Target, a pre-crRNA processing endonuclease: MNSTITFRVWGRQALFTDPVTKIGGEKFSYQVPTYEAIKGILKSIYWKPTLIWHIDKIRVMKPIRTQSKSTKPLDWNGGNTLAIYTFLQDVEYQVQAHFTWNEYWDELKNDRNLGKHMAIAERMLERGGRQDIFLGTRDCQGYVEPCEFGSPSRDGKAGFYDDIDNLDFGLMFHSFGYPEETGKHELISRFWQANMQYGVIEFPSVNDNTGRLKTRFIRNMQPEKPFKRGENVKPVEDEAKELGL

Starting binder, a nanobody (VHH): QVQLVESGGGLVQPGGSLRLSCVASGFTFSSSLLHIIGWFRQAPGKEREGLSLILPGDGDKTSYSDSVKGRFTISRDNAKNTVYLQMNSLKPEDTAVYYCVAVLSGRPRPQTYWGQGTQVTVSS

Predicted structure:
């Protein structure tokens, strides 16, 4: 099944954190996007419970630059304290991803029309996403557009790290595993030793069996309420017809 | 090895003053790796709160929480690798353990380092 989509995503700031670690109000961006952050961007472009997005790789186009800021969030009584944030500045990535059918939702089998899902996904990408694009937090607006993986950056230049043969980032959060994806009534987190080769980060698959992912149990979790085609999930053919596809 | 060591805490009367010091080792304050140096505190039964920060650059930028602005002053001495907190007009509500904090560049992301803390008690 060929469900591959490629695109670029960029913005003035980004804040890629993991939701399982939080220290004293400080929020420090990873130097590169997490798998989960890119999956979130894909969901804002196009998503239905019929499909699961998988991120194959990203290419880092711009120098990794950070900026620290302090803020004064209100506490429980309207008083102020200080919080520390470290953002990425001026980011651009190229993304290759594909989807598979979500086999947990058997009733959605009749929604598995590859051609219609691909046509809608590509149309939504051309429009800049079905929903607003954010880079790790709602304060960091992003933008997307179609792009061949490996092409020049938005300003016509080679990727900044294209000639760097290896750069190790260390242990990074990868993704969550939800019951509707794993088939187990639990929430897990996944971590990996992240690296970049010639400007490209190749993510391990969530189905990796070679030990590249370190999984941790978080808590028991029940699946979402059932999805039913024609009730709480609009048939893909109807959505495609509404877009002239 | 990054270490932060606080000193200068103790018992003081309301309205009094104290000067806290934090000496850093394992990095230098003039390094481009330093994102933030500053002070937090934690009172019994409360969450840790940020008090004052220096953001190094082409001229330091300082921030203060509303609870200490006008009473506390942060400064640093790069030659001694030391950050200071001058605390004036102290109140019983200032009683807490005071922590030095540094944020340094790192992979996969910047890292926070904390000192051991120094006790400040404001009591008559």
């Amino acid at each position: 099944m060929n469900s591959t989509i490629t695109f670029r995503v960029w913005g003035r700031q980004a804040l890629f954190t993991d939701p399982v670690t939080k220290i004293g109000g400080e929020k420090f961006s990873y130097q590169v996007p997490t798998y989960e952050a890119i999956k979130g961007i894909l969901k804002s472009i196009y998503w239905k419970p019929t499909l699961i997005w998988h991120i194959d790789k990203i290419r880092v186009m711009k120098p990794i630059r950070t900026q620290s800021k302090s803020t004064k969030p209100l506490d429980w009584n309207g008083g102020n304290t200080l919080a520390i944030y470290t953002f990425l500045q001026d980011v651009e990535y190229q993304v290759q991803a594909h989807f598979t059918w979500n086999e947990y939702w058997d009733e959605l089998k009749n929604d598995r029309n590859l051609g219609k899902h691909m046509a809608i996904a590509e149309r939504m990408l051309e429009r800049g996403g079905r929903q607003d694009i954010f880079l790790g937090t709602r304060d960091c607006q992003g933008y997307v557009e179609p792009c061949e993986f490996g092409s020049p950056s938005r300003d016509g230049k080679a990727g900044f790290y294209d000639d760097i043969d290896n750069l190790d980032f260390g242990l990074m959060f990868h993704s969550f595993g939800y019951p509707e994806e794993t088939g187990k009534h639990e929430l897990i987190s996944r971590f990996w030793q992240a690296n970049m080769q010639y400007g490209v980060i190749e993510f391990p698959s969530v189905n990796d069996n070679t030990g590249r992912l370190k999984t941790r149990f978080i808590r028991n979790m029940q699946p979402e309420k059932p999805f039913k085609r024609g009730e709480n999930v609009k048939p893909v053919e109807d959505e495609a017809k509404e877009l002239g596809l | 090895q990054v270490q932060l060591v606080e000193s200068g805490g103790g018992l003081v009367q309301p309205g009094g003053s104290l000067r806290l010091s934090c000496v850093a080792s394992g990095f230098t304050f003039s390094s481009s790796l330093l994102h933030i140096i500053g002070w937090f505190r934690q009172a019994p039964g409360k969450e840790r709160e940020g008090l004052s920060l220096i953001l190094p650059g082409d001229g330091d930028k300082t921030s203060y929480s509303d609870s200490v602005k006008g009473r506390f002053t942060i400064s640093r001495d790069n030659a001694k690798n030391t950050v200071y907190l001058q605390m004036n007009s102290l109140k019983p509500e200032d009683t807490a353990v005071y922590y030095c904090v540094a944020v340094l560049s790192g992979r996969p992301r910047p890292q926070t380092y904390w000192g051991q803390g120094t006790q400040v008690t404001v009591s008559s």

The site centred on target strand residues Thr66 to Ser70 and Ile84 to Thr86. It also took in loop residues, including Asp18, Phe28, Tyr30 and Gln31, and a hydrophobic patch of Leu167, Phe169 and Met172. Numbering is sequential along each chain and follows no antibody scheme. All structures and binding outcomes here were computed, not measured.

## Mutant 1: G57D

The G57D mutant was predicted to bind better than the starting design. Gly57, in CDR2, had no stable contact, whereas Asp57 lay against target Gln67 and Ser68 and hydrogen-bonded to both. Binder His35 also traded its side-chain hydrogen bond to target Ser68 for a backbone one and reached target Thr86. Aspartate probably suited this polar strand by offering hydrogen-bond acceptors. G57D was carried forward.

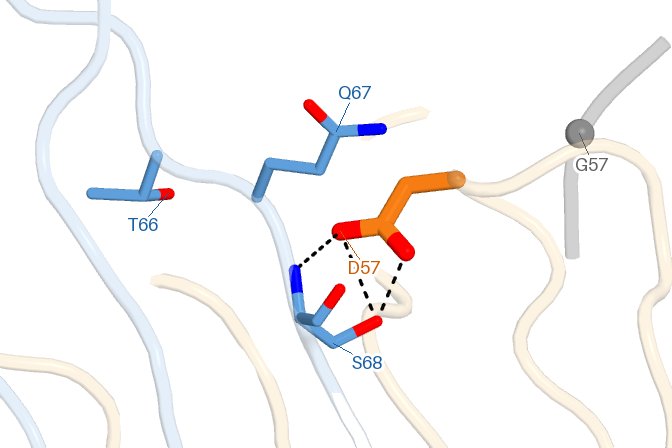
G57D beside target Thr66, Gln67 and Ser68, with the old binder overlaid on the new pose, the old side chain gray, the new one orange and target residues blue. Throughout, dashed lines are the polar contacts of just the one model drawn; some don't hold up in repeat predictions, and the text doesn't count them.

## Mutant 2: H35E

Introducing H35E sharply lowered predicted binding relative to the best design so far. His35, in CDR1, had hydrogen-bonded to target Thr66 and Ser68 and rested against Thr86. The mutant could not be placed reliably, so the cause was uncertain, though a second carboxylate near binder Asp57 may have been unfavorable.

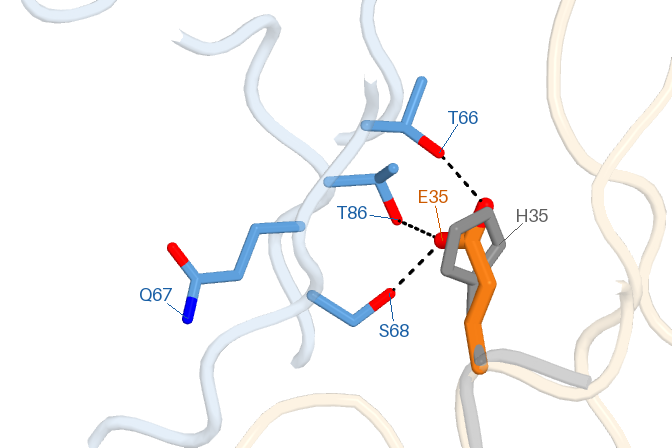
H35E with target Thr66, Gln67, Ser68 and Thr86.

## Mutant 3: R109V

Next came R109V, which worsened modelled binding. In CDR3, Arg109 had formed a salt bridge with target Asp18 and leaned on Tyr30. Valine kept only the tyrosine contact, and binder Gly106 and Pro108 lost their backbone hydrogen bonds to target Gln31. The long, charged side chain probably helped hold the loop in place.

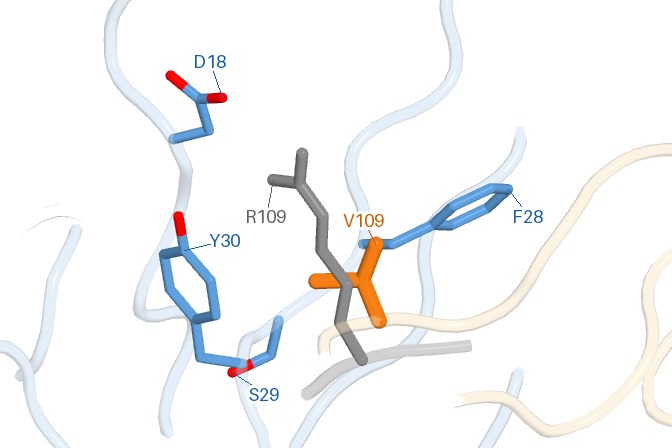
R109V with target Asp18, Phe28, Ser29 and Tyr30.

## Mutant 4: P108D

With P108D, the binder was predicted to bind far more weakly than the best design so far. Pro108, in CDR3, had nestled among target Tyr30, Phe169 and Met172, its backbone hydrogen-bonded to that of Gln31. Aspartate gave no dependable binding mode, plausibly because burying a charge among these residues is costly.

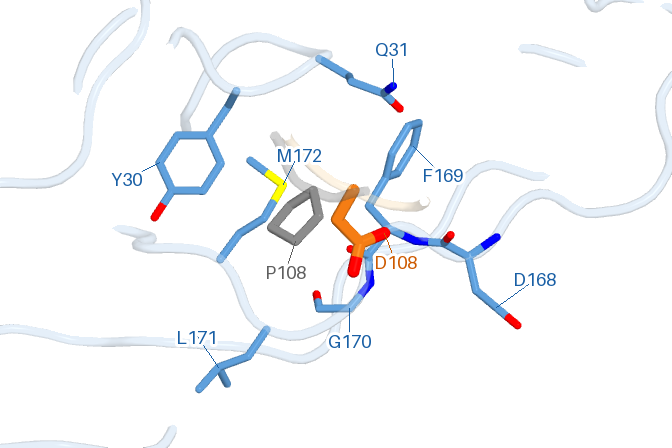
P108D overlaid on the earlier design's pose, near target Tyr30, Gln31, Phe169 and Met172.

## Mutant 5: R109N

The R109N mutant was expected to bind much worse than the best design so far, and its position on the target was uncertain. Asparagine is polar but lacks the charge and reach that let binder Arg109 pair with target Asp18, which suggested that polarity alone was not enough.

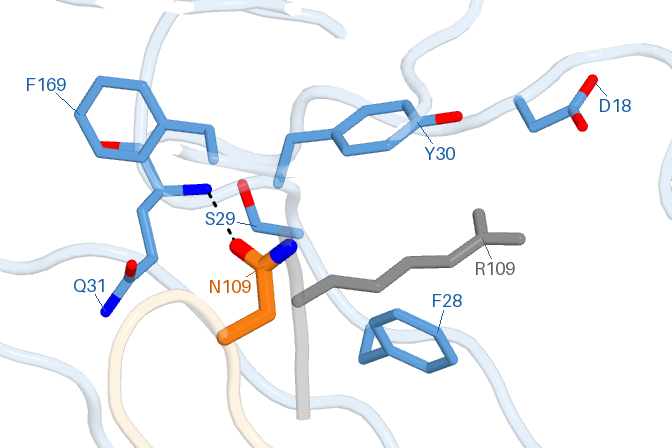
R109N with target Asp18, Phe28, Tyr30 and Phe169.

## Mutant 6: T112A

Introducing T112A raised predicted binding. In CDR3, Thr112 had only grazed target Glu26 and Phe28, while Ala112 settled against Phe28. Elsewhere, binder Ser65 gained contact with target Thr81. A small nonpolar side chain may have fitted the aromatic ring better than a branched, polar one. T112A joined G57D in the best design so far.

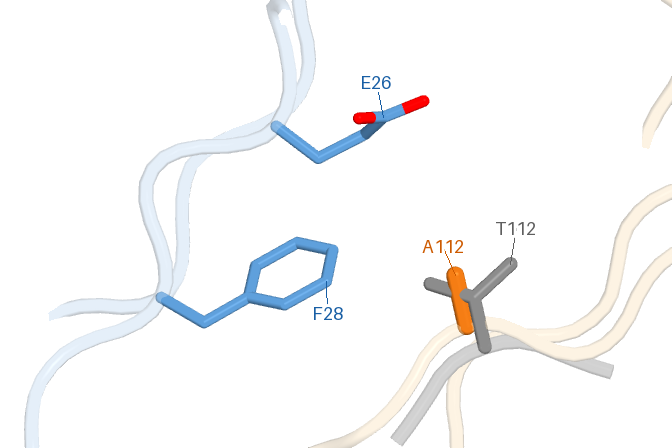
T112A with target Glu26 and Phe28.

## Mutant 7: S105L

The next mutation, S105L, weakened computed binding. Ser105, in CDR3, had no lasting contact, and leucine reached target Thr66. However, backbone hydrogen bonds from binder His35 to target Ser68 and from binder Gly106 to target Gln31 disappeared. A new His35 side-chain bond to Ser68 and contact between binder Val103 and target Ile84 apparently did not compensate.

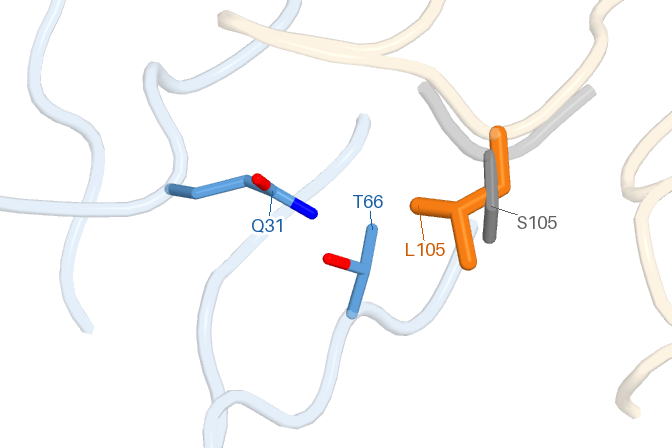
S105L with target Gln31 and Thr66.

## Mutant 8: I36W

With I36W, predicted binding was far weaker than for the best design so far. Ile36, in CDR1, had sat against target Ser68 and Ile84. Tryptophan kept Ile84 but left Ser68 for target Glu26 and Phe28, while binder His35 and Gly106 lost their backbone hydrogen bonds to the target. The large ring probably displaced the surrounding loops.

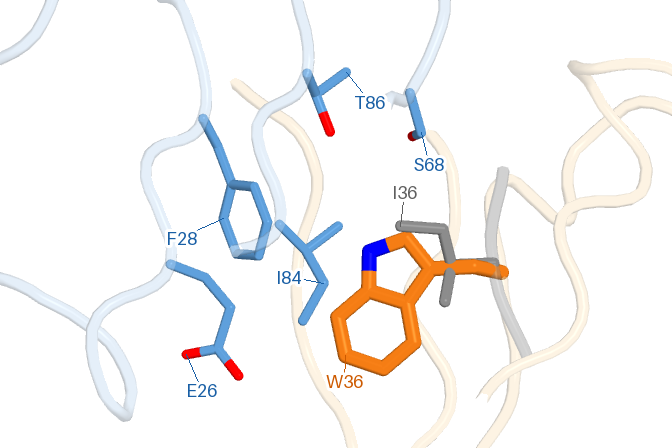
I36W with target Glu26, Phe28, Ser68 and Ile84.

## Mutant 9: I36L

The I36L mutant was modelled as binding worse than the best design so far. Leucine kept the contact with target Ile84 but not Ser68, and binder Ser65 parted from target Thr81. Since leucine matches isoleucine in size, the placement of the branch seemed to matter.

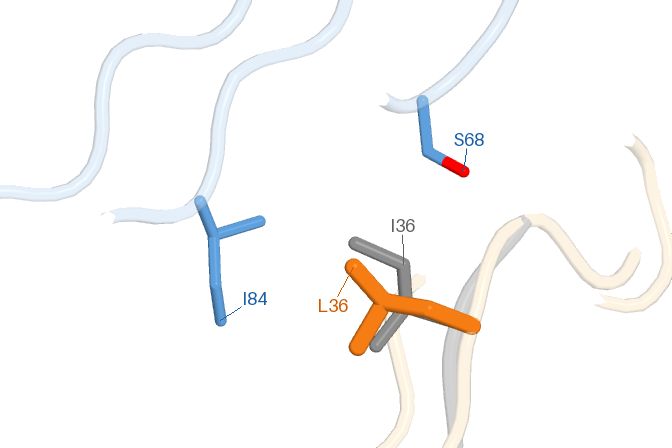
I36L with target Ser68 and Ile84.

## Mutant 10: D58G

Introducing D58G lowered predicted binding. This CDR2 position only brushed target Gln67, whether it held aspartate or glycine, so the contacts did not explain the result.

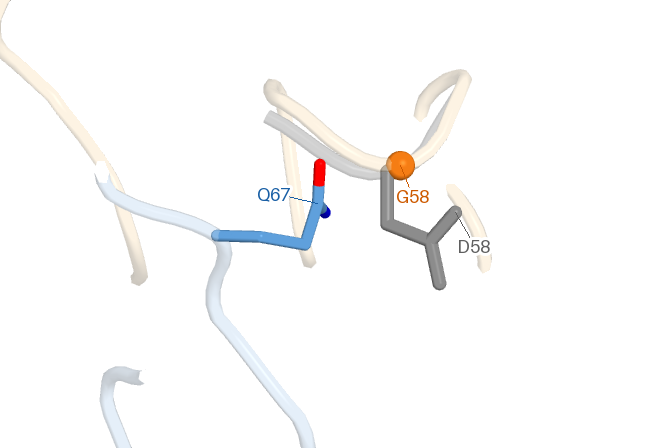
D58G with target Gln67.

## Mutant 11: I36R

Then came I36R, which greatly worsened computed binding. Binder Ile36 had fitted against target Ser68 and Ile84, but arginine yielded no trustworthy complex. A long, charged side chain probably suited this partly hydrophobic spot poorly.

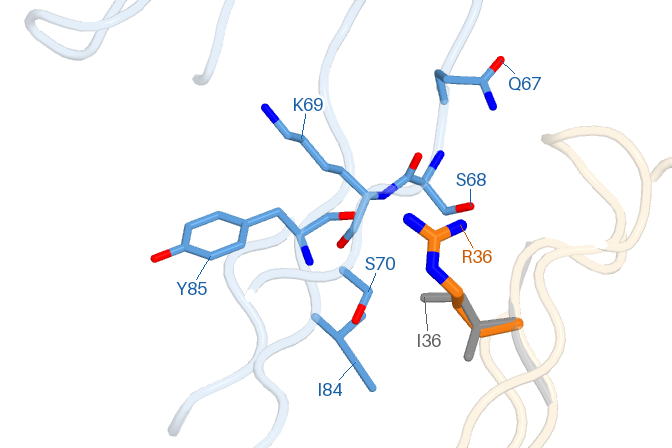
I36R overlaid on the earlier design's pose, near target Ser68, Lys69, Ser70 and Ile84.

## Mutant 12: L55T

With L55T, the binder was expected to bind more weakly than the best design so far. Leu55, in CDR2, had stretched along target Ser68, Lys69 and Ser70, whereas threonine merely skimmed the two serines. Binder Val103 gained contact with target Ile84, and binder Ser65 lost target Thr81. Threonine was probably too short to cover the strand.

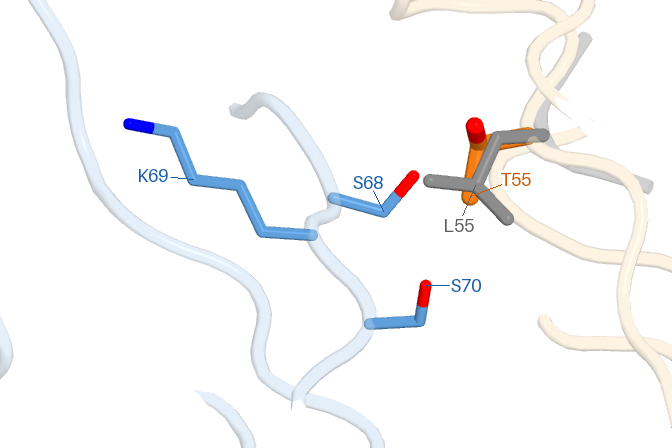
L55T with target Ser68, Lys69 and Ser70.

## Mutant 13: P110S

The P110S mutant was predicted to bind about as well as the best design so far. Serine preserved this CDR3 position's contacts with target Phe28 and Thr86, although binder Ser65 slipped off target Thr81. The proline ring seemed dispensable, but with no clear gain, Pro110 stayed.

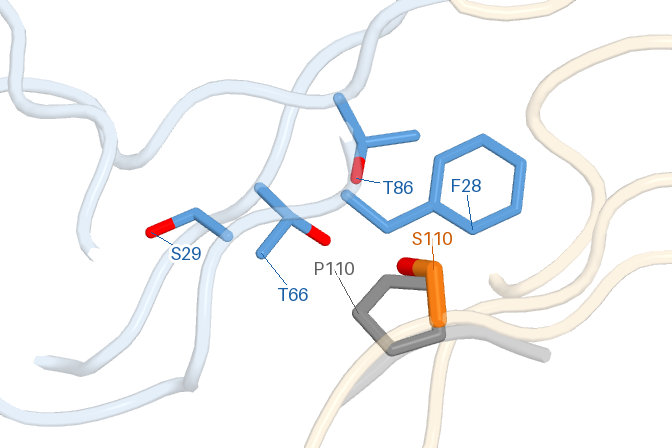
P110S with target Phe28, Ser29, Thr66 and Thr86.

## Mutant 14: P108F

Introducing P108F lowered modelled binding by a wide margin. Phenylalanine kept a backbone hydrogen bond to target Gln31 and contact with Phe169, but exchanged Tyr30 and Met172 for Asp168 and Gly170. Binder His35 and Gly106 also lost backbone hydrogen bonds to the target. Together with P108D, this suggested a need for proline's compact, rigid shape, which hydrophobicity alone could not replace.

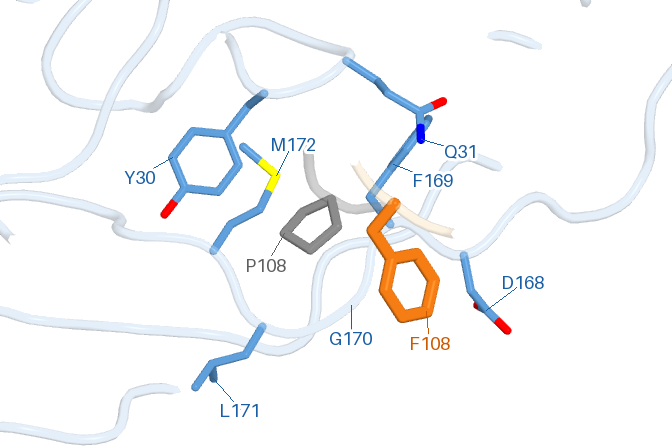
P108F with target Tyr30, Gln31 and Asp168 to Met172.

## Mutant 15: R109P

Another mutation, R109P, made predicted binding much worse. Binder Arg109 had paired with target Asp18, hydrogen-bonded to Tyr30 and lain along Thr21 and Phe28 to Tyr30. The mutant had no reliable placement. Like valine and asparagine, proline could not supply the salt bridge, and it may also have strained the loop.

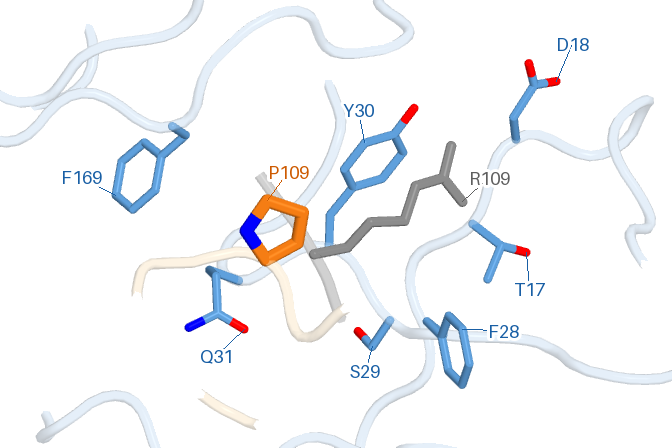
R109P with target Asp18, Phe28, Ser29 and Tyr30.

## Mutant 16: L53T

With L53T, the binder was predicted to bind more strongly than the best design so far. In CDR2, Leu53 had touched target Leu82 and Ile84, while threonine instead met target Ser70 and hydrogen-bonded to it. Binder Glu49 gained contact with target Thr81, and binder Gly106 lost its bond to target Gln31. The new polar pairing may have outweighed the lost hydrophobic contacts. L53T was kept.

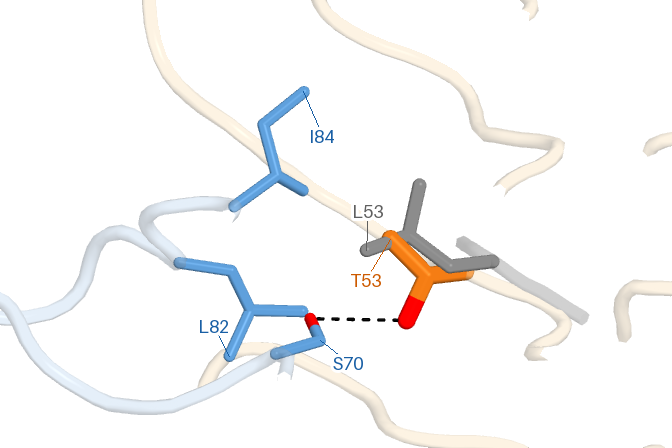
L53T with target Ser70, Leu82 and Ile84.

## Overall best design

The best design combined L53T, G57D and T112A: QVQLVESGGGLVQPGGSLRLSCVASGFTFSSSLLHIIGWFRQAPGKEREGLSTILPDDGDKTSYSDSVKGRFTISRDNAKNTVYLQMNSLKPEDTAVYYCVAVLSGRPRPQAYWGQGTQVTVSS

It was predicted to bind far better than the starting design, and its interface was modelled with confidence.

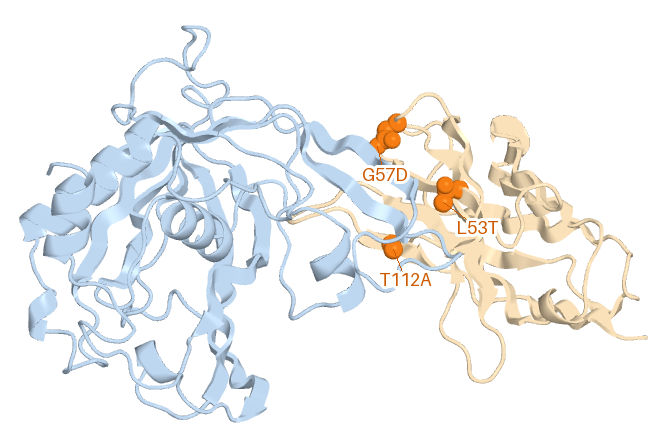
The whole final complex, with the target pale blue, the binder pale orange and side chains that differ from the start as orange spheres.

## What this target wanted from a binder

In CDR3, the predictions favored compact Pro108 against target Tyr30 and Met172, and long, positive Arg109 opposite target Asp18. Beside target Phe28, they preferred alanine to threonine at binder position 112 and accepted proline or serine at 110.

Along the target's strands, they favored binder His35, β-branched Ile36 and the reach of Leu55, together with short hydrogen-bonding side chains: Asp57 for target Gln67 and Ser68, and Thr53 for target Ser70. The modelled interface also included binder Arg107 against target Leu167 and Phe169, framework Phe40 against target Ile84, and a salt bridge from framework Asp66 to target Lys72, though none of these was varied.

The largest predicted penalties, and so the changes to avoid, were glutamate at binder position 35, tryptophan or arginine at 36, aspartate or phenylalanine at 108, and asparagine or proline at 109. Extra bulk at 36, 105 or 108 made new contacts but came with lost backbone hydrogen bonds and weaker predicted binding.